Student: The target is an FMN-binding domain protein of the pyridoxamine 5'-phosphate oxidase Alr4036 family, from Erythrobacteraceae: MYEDFGEIRADVTDRLTHAVTDRSVPMHTPVVATADADARVMVLRGVERGGWLLRFHTDARAPKVAAILCDPRIAVLSYDKQAKIQLRMRGRARIERDGARVEEAWAESTNFARRCYLGDAPGQSSPVPTSGLPEAFETSEPADAQLVPARPNFALLMVEVEEIDWFSLAHSGHRRALLTPDEARWIAP

The starting binder is a nanobody: QVQLVESGGGLVQAGGSLRLSCAASRRISNPLLSAWFRQAPGKEREFVAKIEWNNDRTTYGDSVKGRFTISRDNAEYLVYLQMDSLKPEDTAVYYCAAVELVREGGGVGYNLYWGQGTQVTVSS

Folding the sequences together gives this model.
């Protein structure tokens, strides 16, 4: 049972950091909600500042990018059913298309992961079911040279977290705390 | 450079309707998203509605869902907001916004355009 804010901050940091590499935990694929009343699951690809800066990858042509440009307010939500811990994170998003962080993230991505950036822009209408991928790469992985046209469509979605609503639904008793980088307080479940 | 101009605002009685229009000063060649936002005095800007140009998918803020409809003109770059069953709480300045995809160096860039706003006042 969590008894002080130091334990809660450590729990948040550990869960987020672990989630980057562990596909089995819910915080690996949180819900990301944009200020246009829209949401989707995204893959958590990086964590900095002990959990206060989150990195996701996105196609630069996606409508969610346009939504963020209009209004950068963002929320990130995950519930770990096993641990009975919910994280509700609120903050501001920004889109990064170039620079060292973007180049490093691209370089570390697999060619299988990169192939979606060769395909149709996300949300493009189709009269038939489609993967959106080029036919040549629906079942095969592109070579490095074939991915050169994909790179311009790759972007980072960075979330600068301003507030973390930590909620434990443990049977022993619910606990809820509101964290900012500088302060923490208990709140009613 | 594109300028967006809203029109159709004004004073209306509760329960009434208004239709807002958003016109661009010149054609937006590769639009990604158009949206309406509103801001009441002393409040933060609130999302109202959006339309994705590539599939006509629409999304609405909870406070207006079922009462407001966003649409666009197929022949002209015009974006509309039909506002029905208006309430005093809908009183605000309404802004249209558009995001255009552009080529920027070797990658994807964006132009974000905002209108000047149009006042909607709903009297009880």
């Amino acid at each position: 049972m969590y008894e002080d804010f130091g334990e809660i901050r450590a729990d948040v940091t550990d869960r987020l950091t672990h989630a980057v590499t562990d596909r089995s935990v819910p915080m690996h694929t949180p819900v990301v909600a944009t200020a246009d009343a829209d949401a989707r699951v995204m893959v958590l690809r990086g964590v900095e500042r002990g959990g206060w800066l989150l990195r996701f990858h996105t196609d630069a042509r996606a409508p969610k990018v346009a939504a963020i440009l209009c209004d950068p307010r963002i929320a990130v939500l995950s519930y770990d059913k096993q641990a009975k811990i919910q994280l509700r994170m609120r903050g501001r998003a920004r889109i990064e298309r170039d620079g060292a962080r973007v180049e490093e993230a691209w370089a570390e991505s697999t060619n299988f992961a990169r192939r979606c950036y060769l395909g149709d822009a996300p949300g493009q209408s189709s009269p038939v079911p489609t993967s959106g991928l080029p036919e040549a790469f629906e079942t095969s992985e592109p070579a490095d040279a074939q991915l050169v046209p994909a790179r311009p469509n790759f972007a980072l979605l960075m979330v600068e977290v301003e507030e973390i609503d930590w909620f434990s639904l443990a049977h022993s008793g619910h606990r809820r705390a509101l964290l900012t980088p500088d302060e923490a307080r208990w709140i009613a479940p | 450079q594109v300028q967006l101009v809203e029109s159709g605002g004004g004073l209306v009685q509760a329960g009434g309707s208004l239709r807002l229009s958003c016109a661009a000063s010149r054609r937006i060649s590769n639009p990604l998203l158009s949206a309406w936002f509103r801001q009441a005095p002393g409040k933060e800007r609130e999302f109202v509605a959006k339309i994705e140009w590539n599939n006509d998918r629409t999304t609405y803020g909870d406070s207006v869902k079922g009462r407001f409809t966003i649409s666009r003109d197929n022949a002209e770059y015009l974006v509309y907001l039909q506002m029905d069953s208006l309430k005093p709480e809908d009183t605000a300045v309404y802004y249209c916004a558009a995001v255009e995809l552009v080529r920027e160096g070797g990658g994807v860039g964006y132009n974000l355009y905002w209108g000047q706003g149009t006042q909607v006042t709903v009297s009880s």

Where do they meet?

Tutor: Every structure and binding outcome here is computed, not measured. Numbering runs sequentially along each chain, with no antibody scheme. The site centres on the target's helix around P63 to C70, with acidic D36 and D38, basic R61, R73 and R97, and the A121 to S125 loop nearby. Each step is compared with the template, the best design so far.

Student: Binder L33, in CDR1, rests against target A66. Is binding lower or higher after L33Y?

Tutor: Far lower, by prediction. No reliable pose emerges, so the cause is unclear; this template may not readily accommodate a ring there.

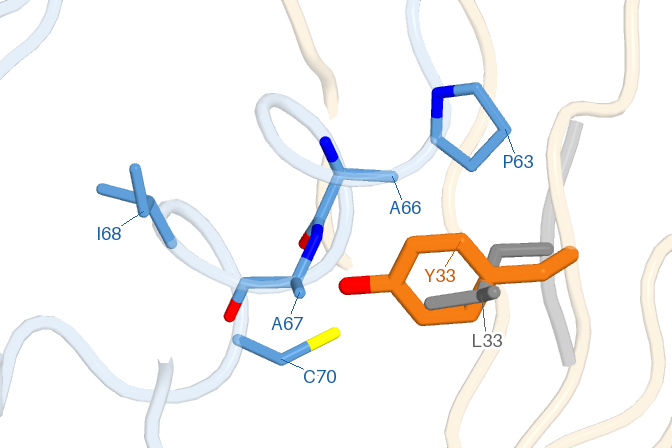
L33Y overlaid on the template's pose near target A66, A67 and C70, with the old side chain gray, the new one orange and target residues blue. Only one of the repeated predictions is pictured each time, with dashes for its possible hydrogen bonds; the text follows the consensus of the predictions, so the two can differ.

Student: Binder V108, in CDR3, touches target A60 and hydrogen-bonds through its backbone to R97. Is it correct that V108I outperforms the template?

Tutor: Yes, it is predicted to. Isoleucine keeps that bond and now meets target R61, P152 and N153, so the extra carbon probably fills space better. This becomes the template.

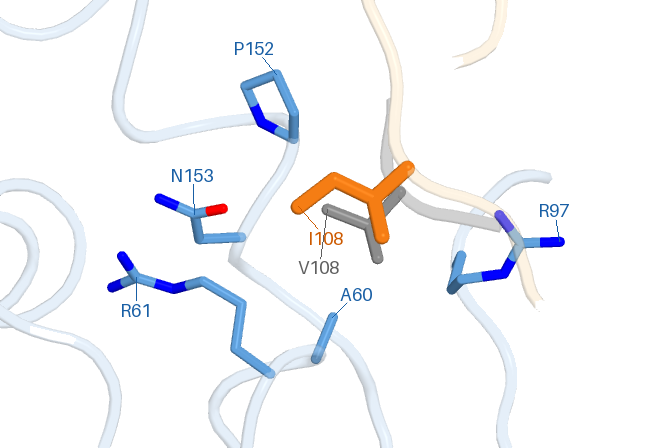
V108I with target A60, R61, R97, P152 and N153.

Student: Binder N54, in CDR2, hydrogen-bonds to the target's P122 backbone and, through its own backbone, to S125. What would you expect from N54Q?

Tutor: Expect roughly unchanged binding. Glutamine only grazes S125, while binder I108 gains contact with target A60. Those bonds seem dispensable, but the template keeps N54.

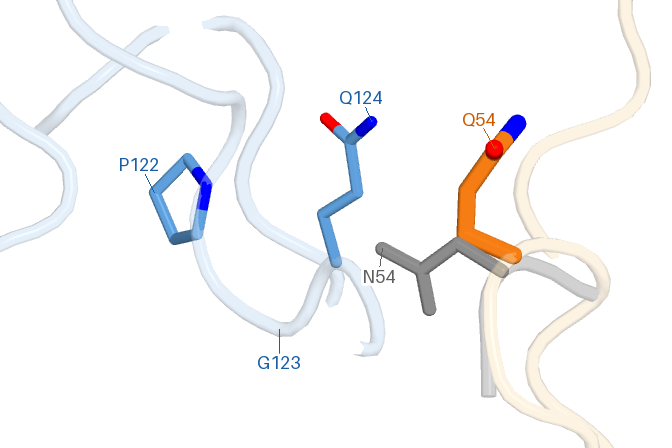
N54Q with target P122, G123 and Q124.

Student: Binder L33 still sits against target A66. Tag L33R as better, worse or a tie.

Tutor: Far worse in the predictions, with no dependable pose. A charge is probably costly against this largely nonpolar helix face.

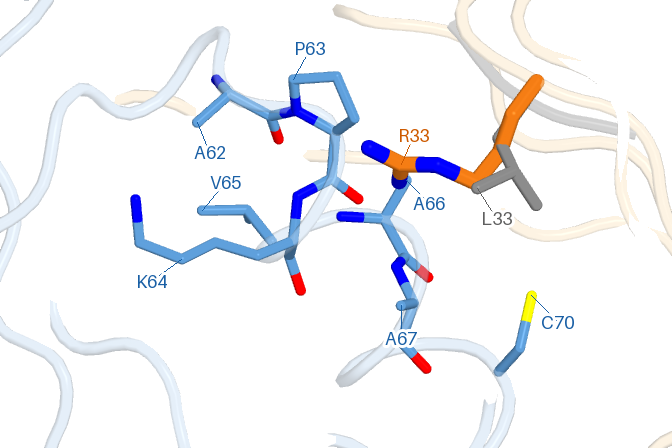
L33R overlaid on the template's pose near target P63, A66, A67 and C70.

Student: Could you check whether L33Y, replacing that same A66 contact with I108 now present, gives the target a stronger partner?

Tutor: No, a much weaker one is predicted, again without a settled pose. I108 apparently does not suffice to support tyrosine there.

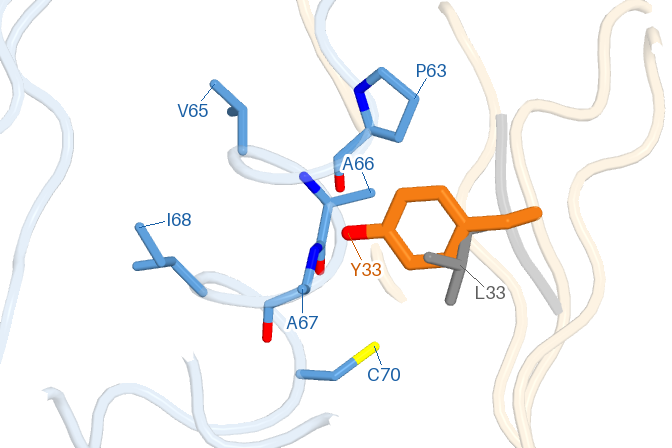
L33Y overlaid on the template's pose near target P63, A66, A67 and C70.

Student: Binder I108 contacts target R61, P152 and N153, with its backbone bonded to R97. Say what I108T does to the interaction.

Tutor: It loosens the modelled interaction. Threonine keeps the R97 bond, touches A60 and hydrogen-bonds to the P152 backbone, but loses R61 and N153. Nonpolar bulk seems worth more here than an added polar bond.

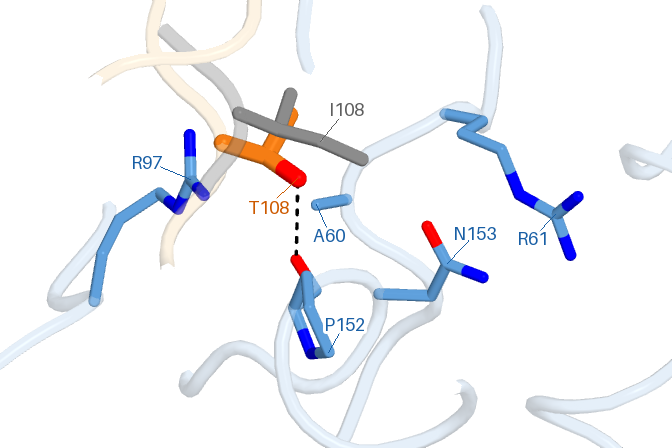
I108T with target A60, R61, R97, P152 and N153.

Student: Binder L101, in CDR3, leans on target R61. Is binding lower or higher after L101Y?

Tutor: Predicted binding is lower. Tyrosine makes no lasting target contact, although binder I108 picks up A60. Leucine probably fits better along the arginine's hydrocarbon stem.

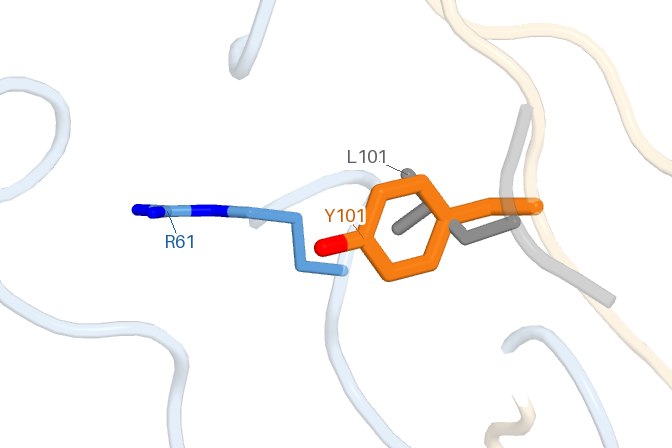
L101Y with target R61.

Student: Binder N54 has its bonds to target P122 and S125. Is it correct that N54R outperforms the template?

Tutor: Correct, as computed. Arginine keeps both, adds a hydrogen bond to the target's R61 backbone, and lies against R61, A121, G123 and Q124. Its length and multiple donors likely let it span the two loops. N54R joins the template.

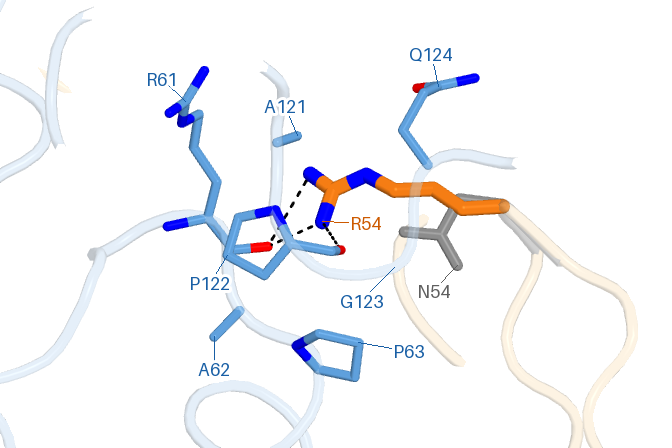
N54R with target R61 and A121 through Q124.

Student: Binder R57, in CDR2, forms a salt bridge with target D38, while I108 contacts A60, R61, N153 and R97. What would you expect from R57G+I108R?

Tutor: Expect much weaker binding; no trustworthy pose appears. Glycine cannot form the salt bridge, and R108 would bring positive charge near target R61 and R97. Either or both could be responsible.

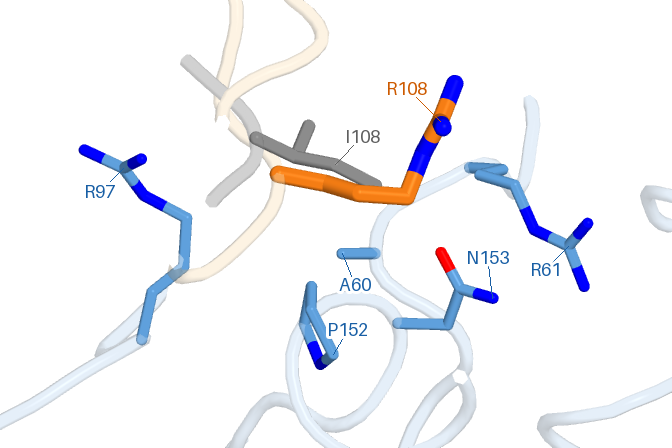
I108R overlaid on the template's pose near target R61, R97 and N153.

Student: Binder Y110, in CDR3, hydrogen-bonds to the target's A60 backbone and nestles against V65, L69 and R97. How would you tag Y110L?

Tutor: Far worse, the predictions say, and the binder finds no clear placement. Leucine lacks both the hydroxyl and the broad ring, which probably anchor this loop.

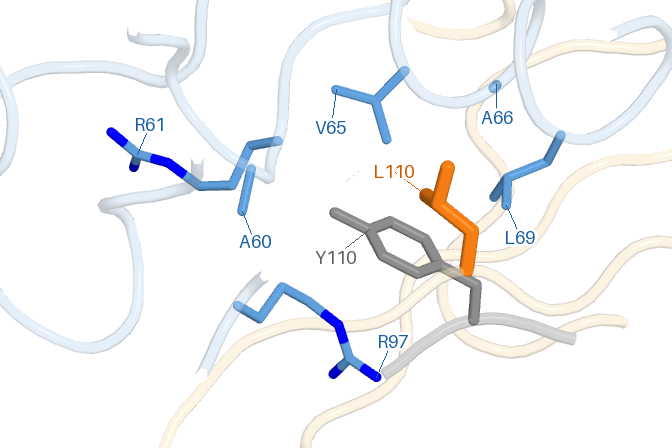
Y110L overlaid on the template's pose near target A60, V65, L69 and R97.

Student: Does Y110H, replacing that same tyrosine, give the target a stronger partner?

Tutor: No, a far weaker one in the model. Histidine retains the A60 bond and touches A60, V65 and L69, but loses R97. A hydrogen bond alone seems insufficient without tyrosine's larger ring.

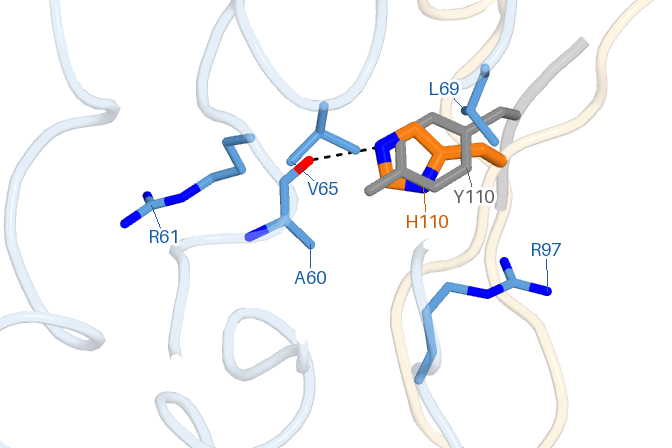
Y110H with target A60, V65, L69 and R97.

Student: Binder L112, in CDR3, touches target C70. Say what L112P does.

Tutor: It is predicted to loosen the interaction greatly, leaving the pose uncertain. Proline restricts the backbone and removes its amide hydrogen, which may distort the base of CDR3.

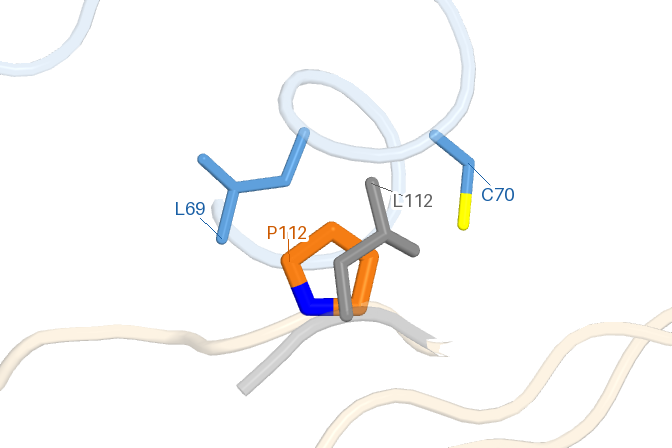
L112P overlaid on the template's pose near target L69 and C70.

Student: Binder L32, in CDR1, fits against target A62, P63 and A66. Is binding lower or higher after L32F?

Tutor: Computed binding is far lower, with no convincing pose. The start of the helix may leave too little room for a rigid ring.

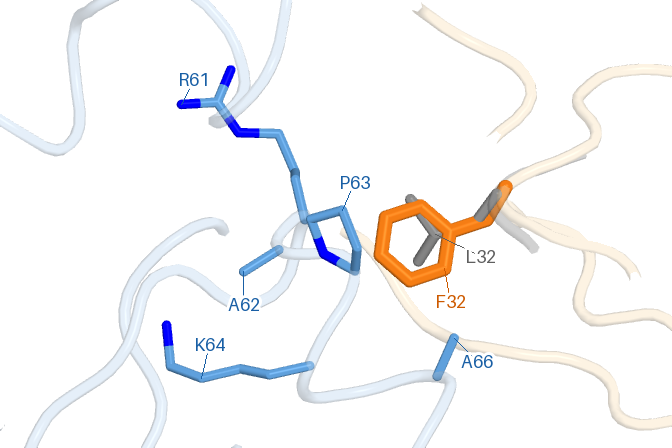
L32F overlaid on the template's pose near target A62, P63 and A66.

Student: Binder I108 contacts target A60, R61 and N153, plus R97 through its backbone. Is it correct that I108F outperforms the template?

Tutor: No, it is predicted to underperform. Phenylalanine keeps those contacts and also lies against R97, but binder L101 loses target R61. The ring may crowd its neighbour.

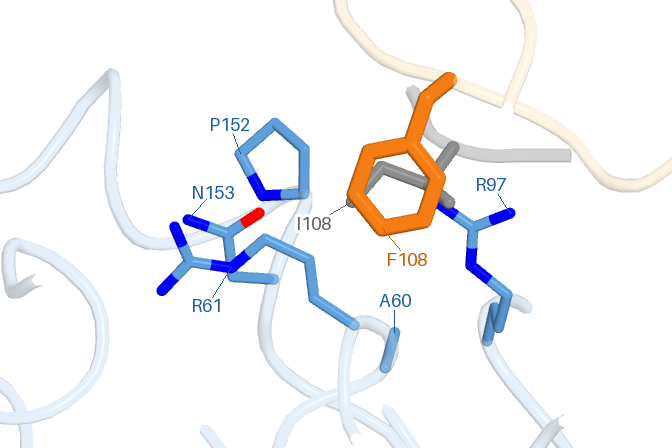
I108F with target A60, R61, R97, P152 and N153.

Student: Binder L33 touches target A66, and G109, in CDR3, only brushes R97. What would you expect from L33Y+G109D?

Tutor: Expect stronger binding. Y33 hydrogen-bonds to target D36 and contacts D36, P63, A66, A67 and C70, while D109 forms a salt bridge with R97. Binder T59 gains a bond to the D36 backbone and contact with D38, though binder R103 comes near the like-charged target R61.

L33Y alone fares badly on the earlier templates, so D109, R54 or both may stabilize a pose that suits it. Neither new mutation can be credited separately, and both enter the template.

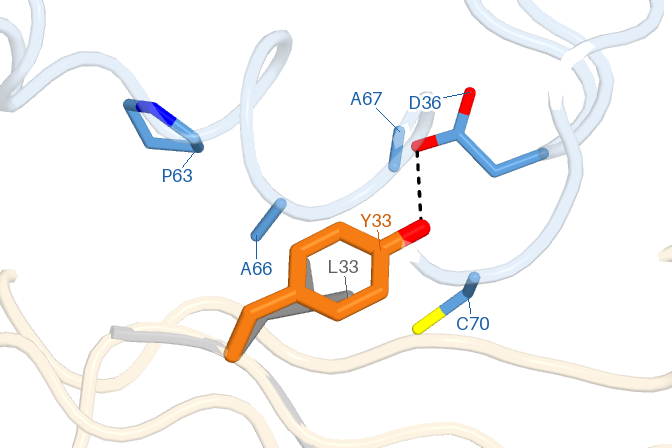
L33Y with target D36, P63, A66, A67 and C70.

Student: Binder Y33 now links target D36 with the helix. Tag Y33R as better, worse or a tie.

Tutor: Far worse by prediction, with no reliable pose. Even with D36 nearby, arginine seems ill suited to this nonpolar face, as with L33R.

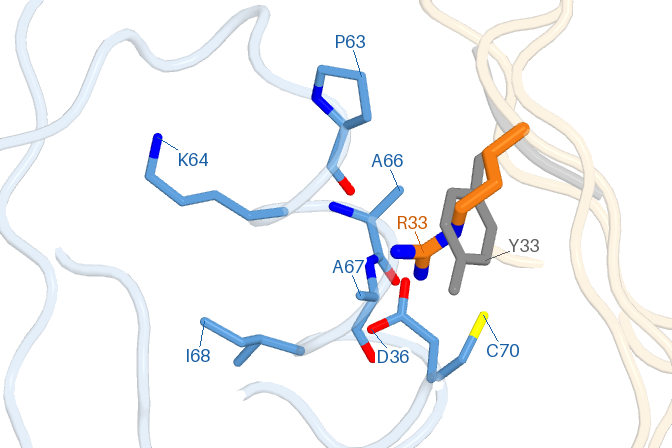
Y33R overlaid on the template's pose near target D36, P63, A66 and C70.

Student: Binder Y33 has those same contacts, and D109 pairs with target R97. Could you check whether Y33M+D109L makes a stronger partner?

Tutor: It makes a weaker one, as modelled. Methionine keeps A66, A67 and C70 but loses D36 and P63, and leucine scarcely reaches R97. Binder T59 also loses D36 and D38, and I108 loses A60. The missing polar links probably matter, but the two mutations cannot be separated.

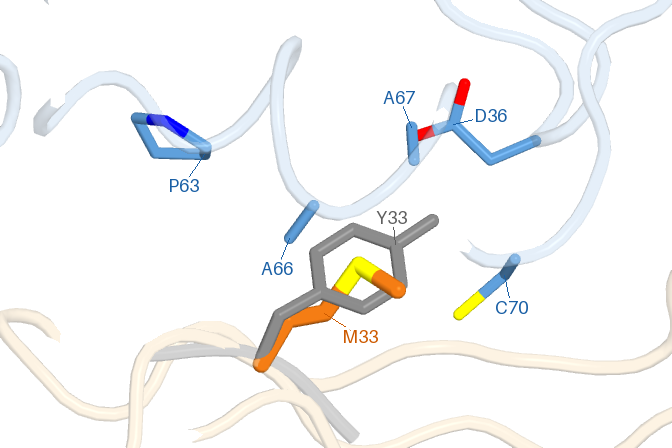
Y33M with target D36, P63, A66, A67 and C70.

Student: Which design is best overall?

Tutor: L33Y+N54R+V108I+G109D, with a confidently modelled interface and far better predicted binding than the start: QVQLVESGGGLVQAGGSLRLSCAASRRISNPLYSAWFRQAPGKEREFVAKIEWRNDRTTYGDSVKGRFTISRDNAEYLVYLQMDSLKPEDTAVYYCAAVELVREGGGIDYNLYWGQGTQVTVSS

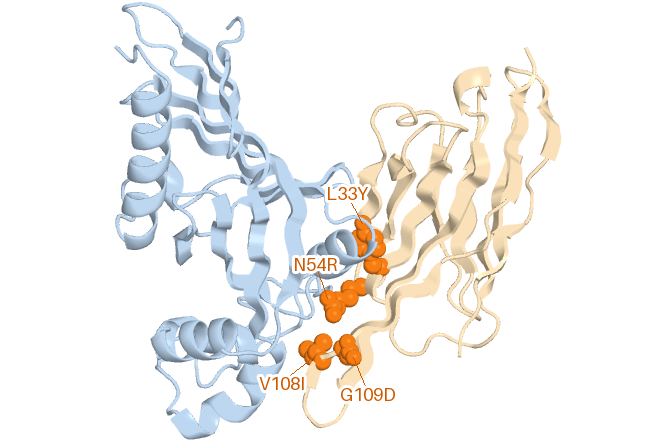
The final complex, with the target pale blue, the binder pale orange and the side chains changed from the start as orange spheres.

Student: What does this target want from a binder?

Tutor: The predictions favor close nonpolar cover of its helix, edged by polar links. On the binder, that means leucine at 32 and 101, isoleucine at 108, tyrosine at 110, and arginine at 54 to reach target backbone. Tyrosine at 33 is favored in the company of R54 and D109, the latter pairing with target R97. Binder K50 and R57 meet the target's D36 and D38 patch, and E44 meets R73, though none is tested alone.

The predictions disfavor arginine at 33, aromatic replacements at 32, 101 and 108, threonine at 108, leucine or histidine at 110, and proline at 112.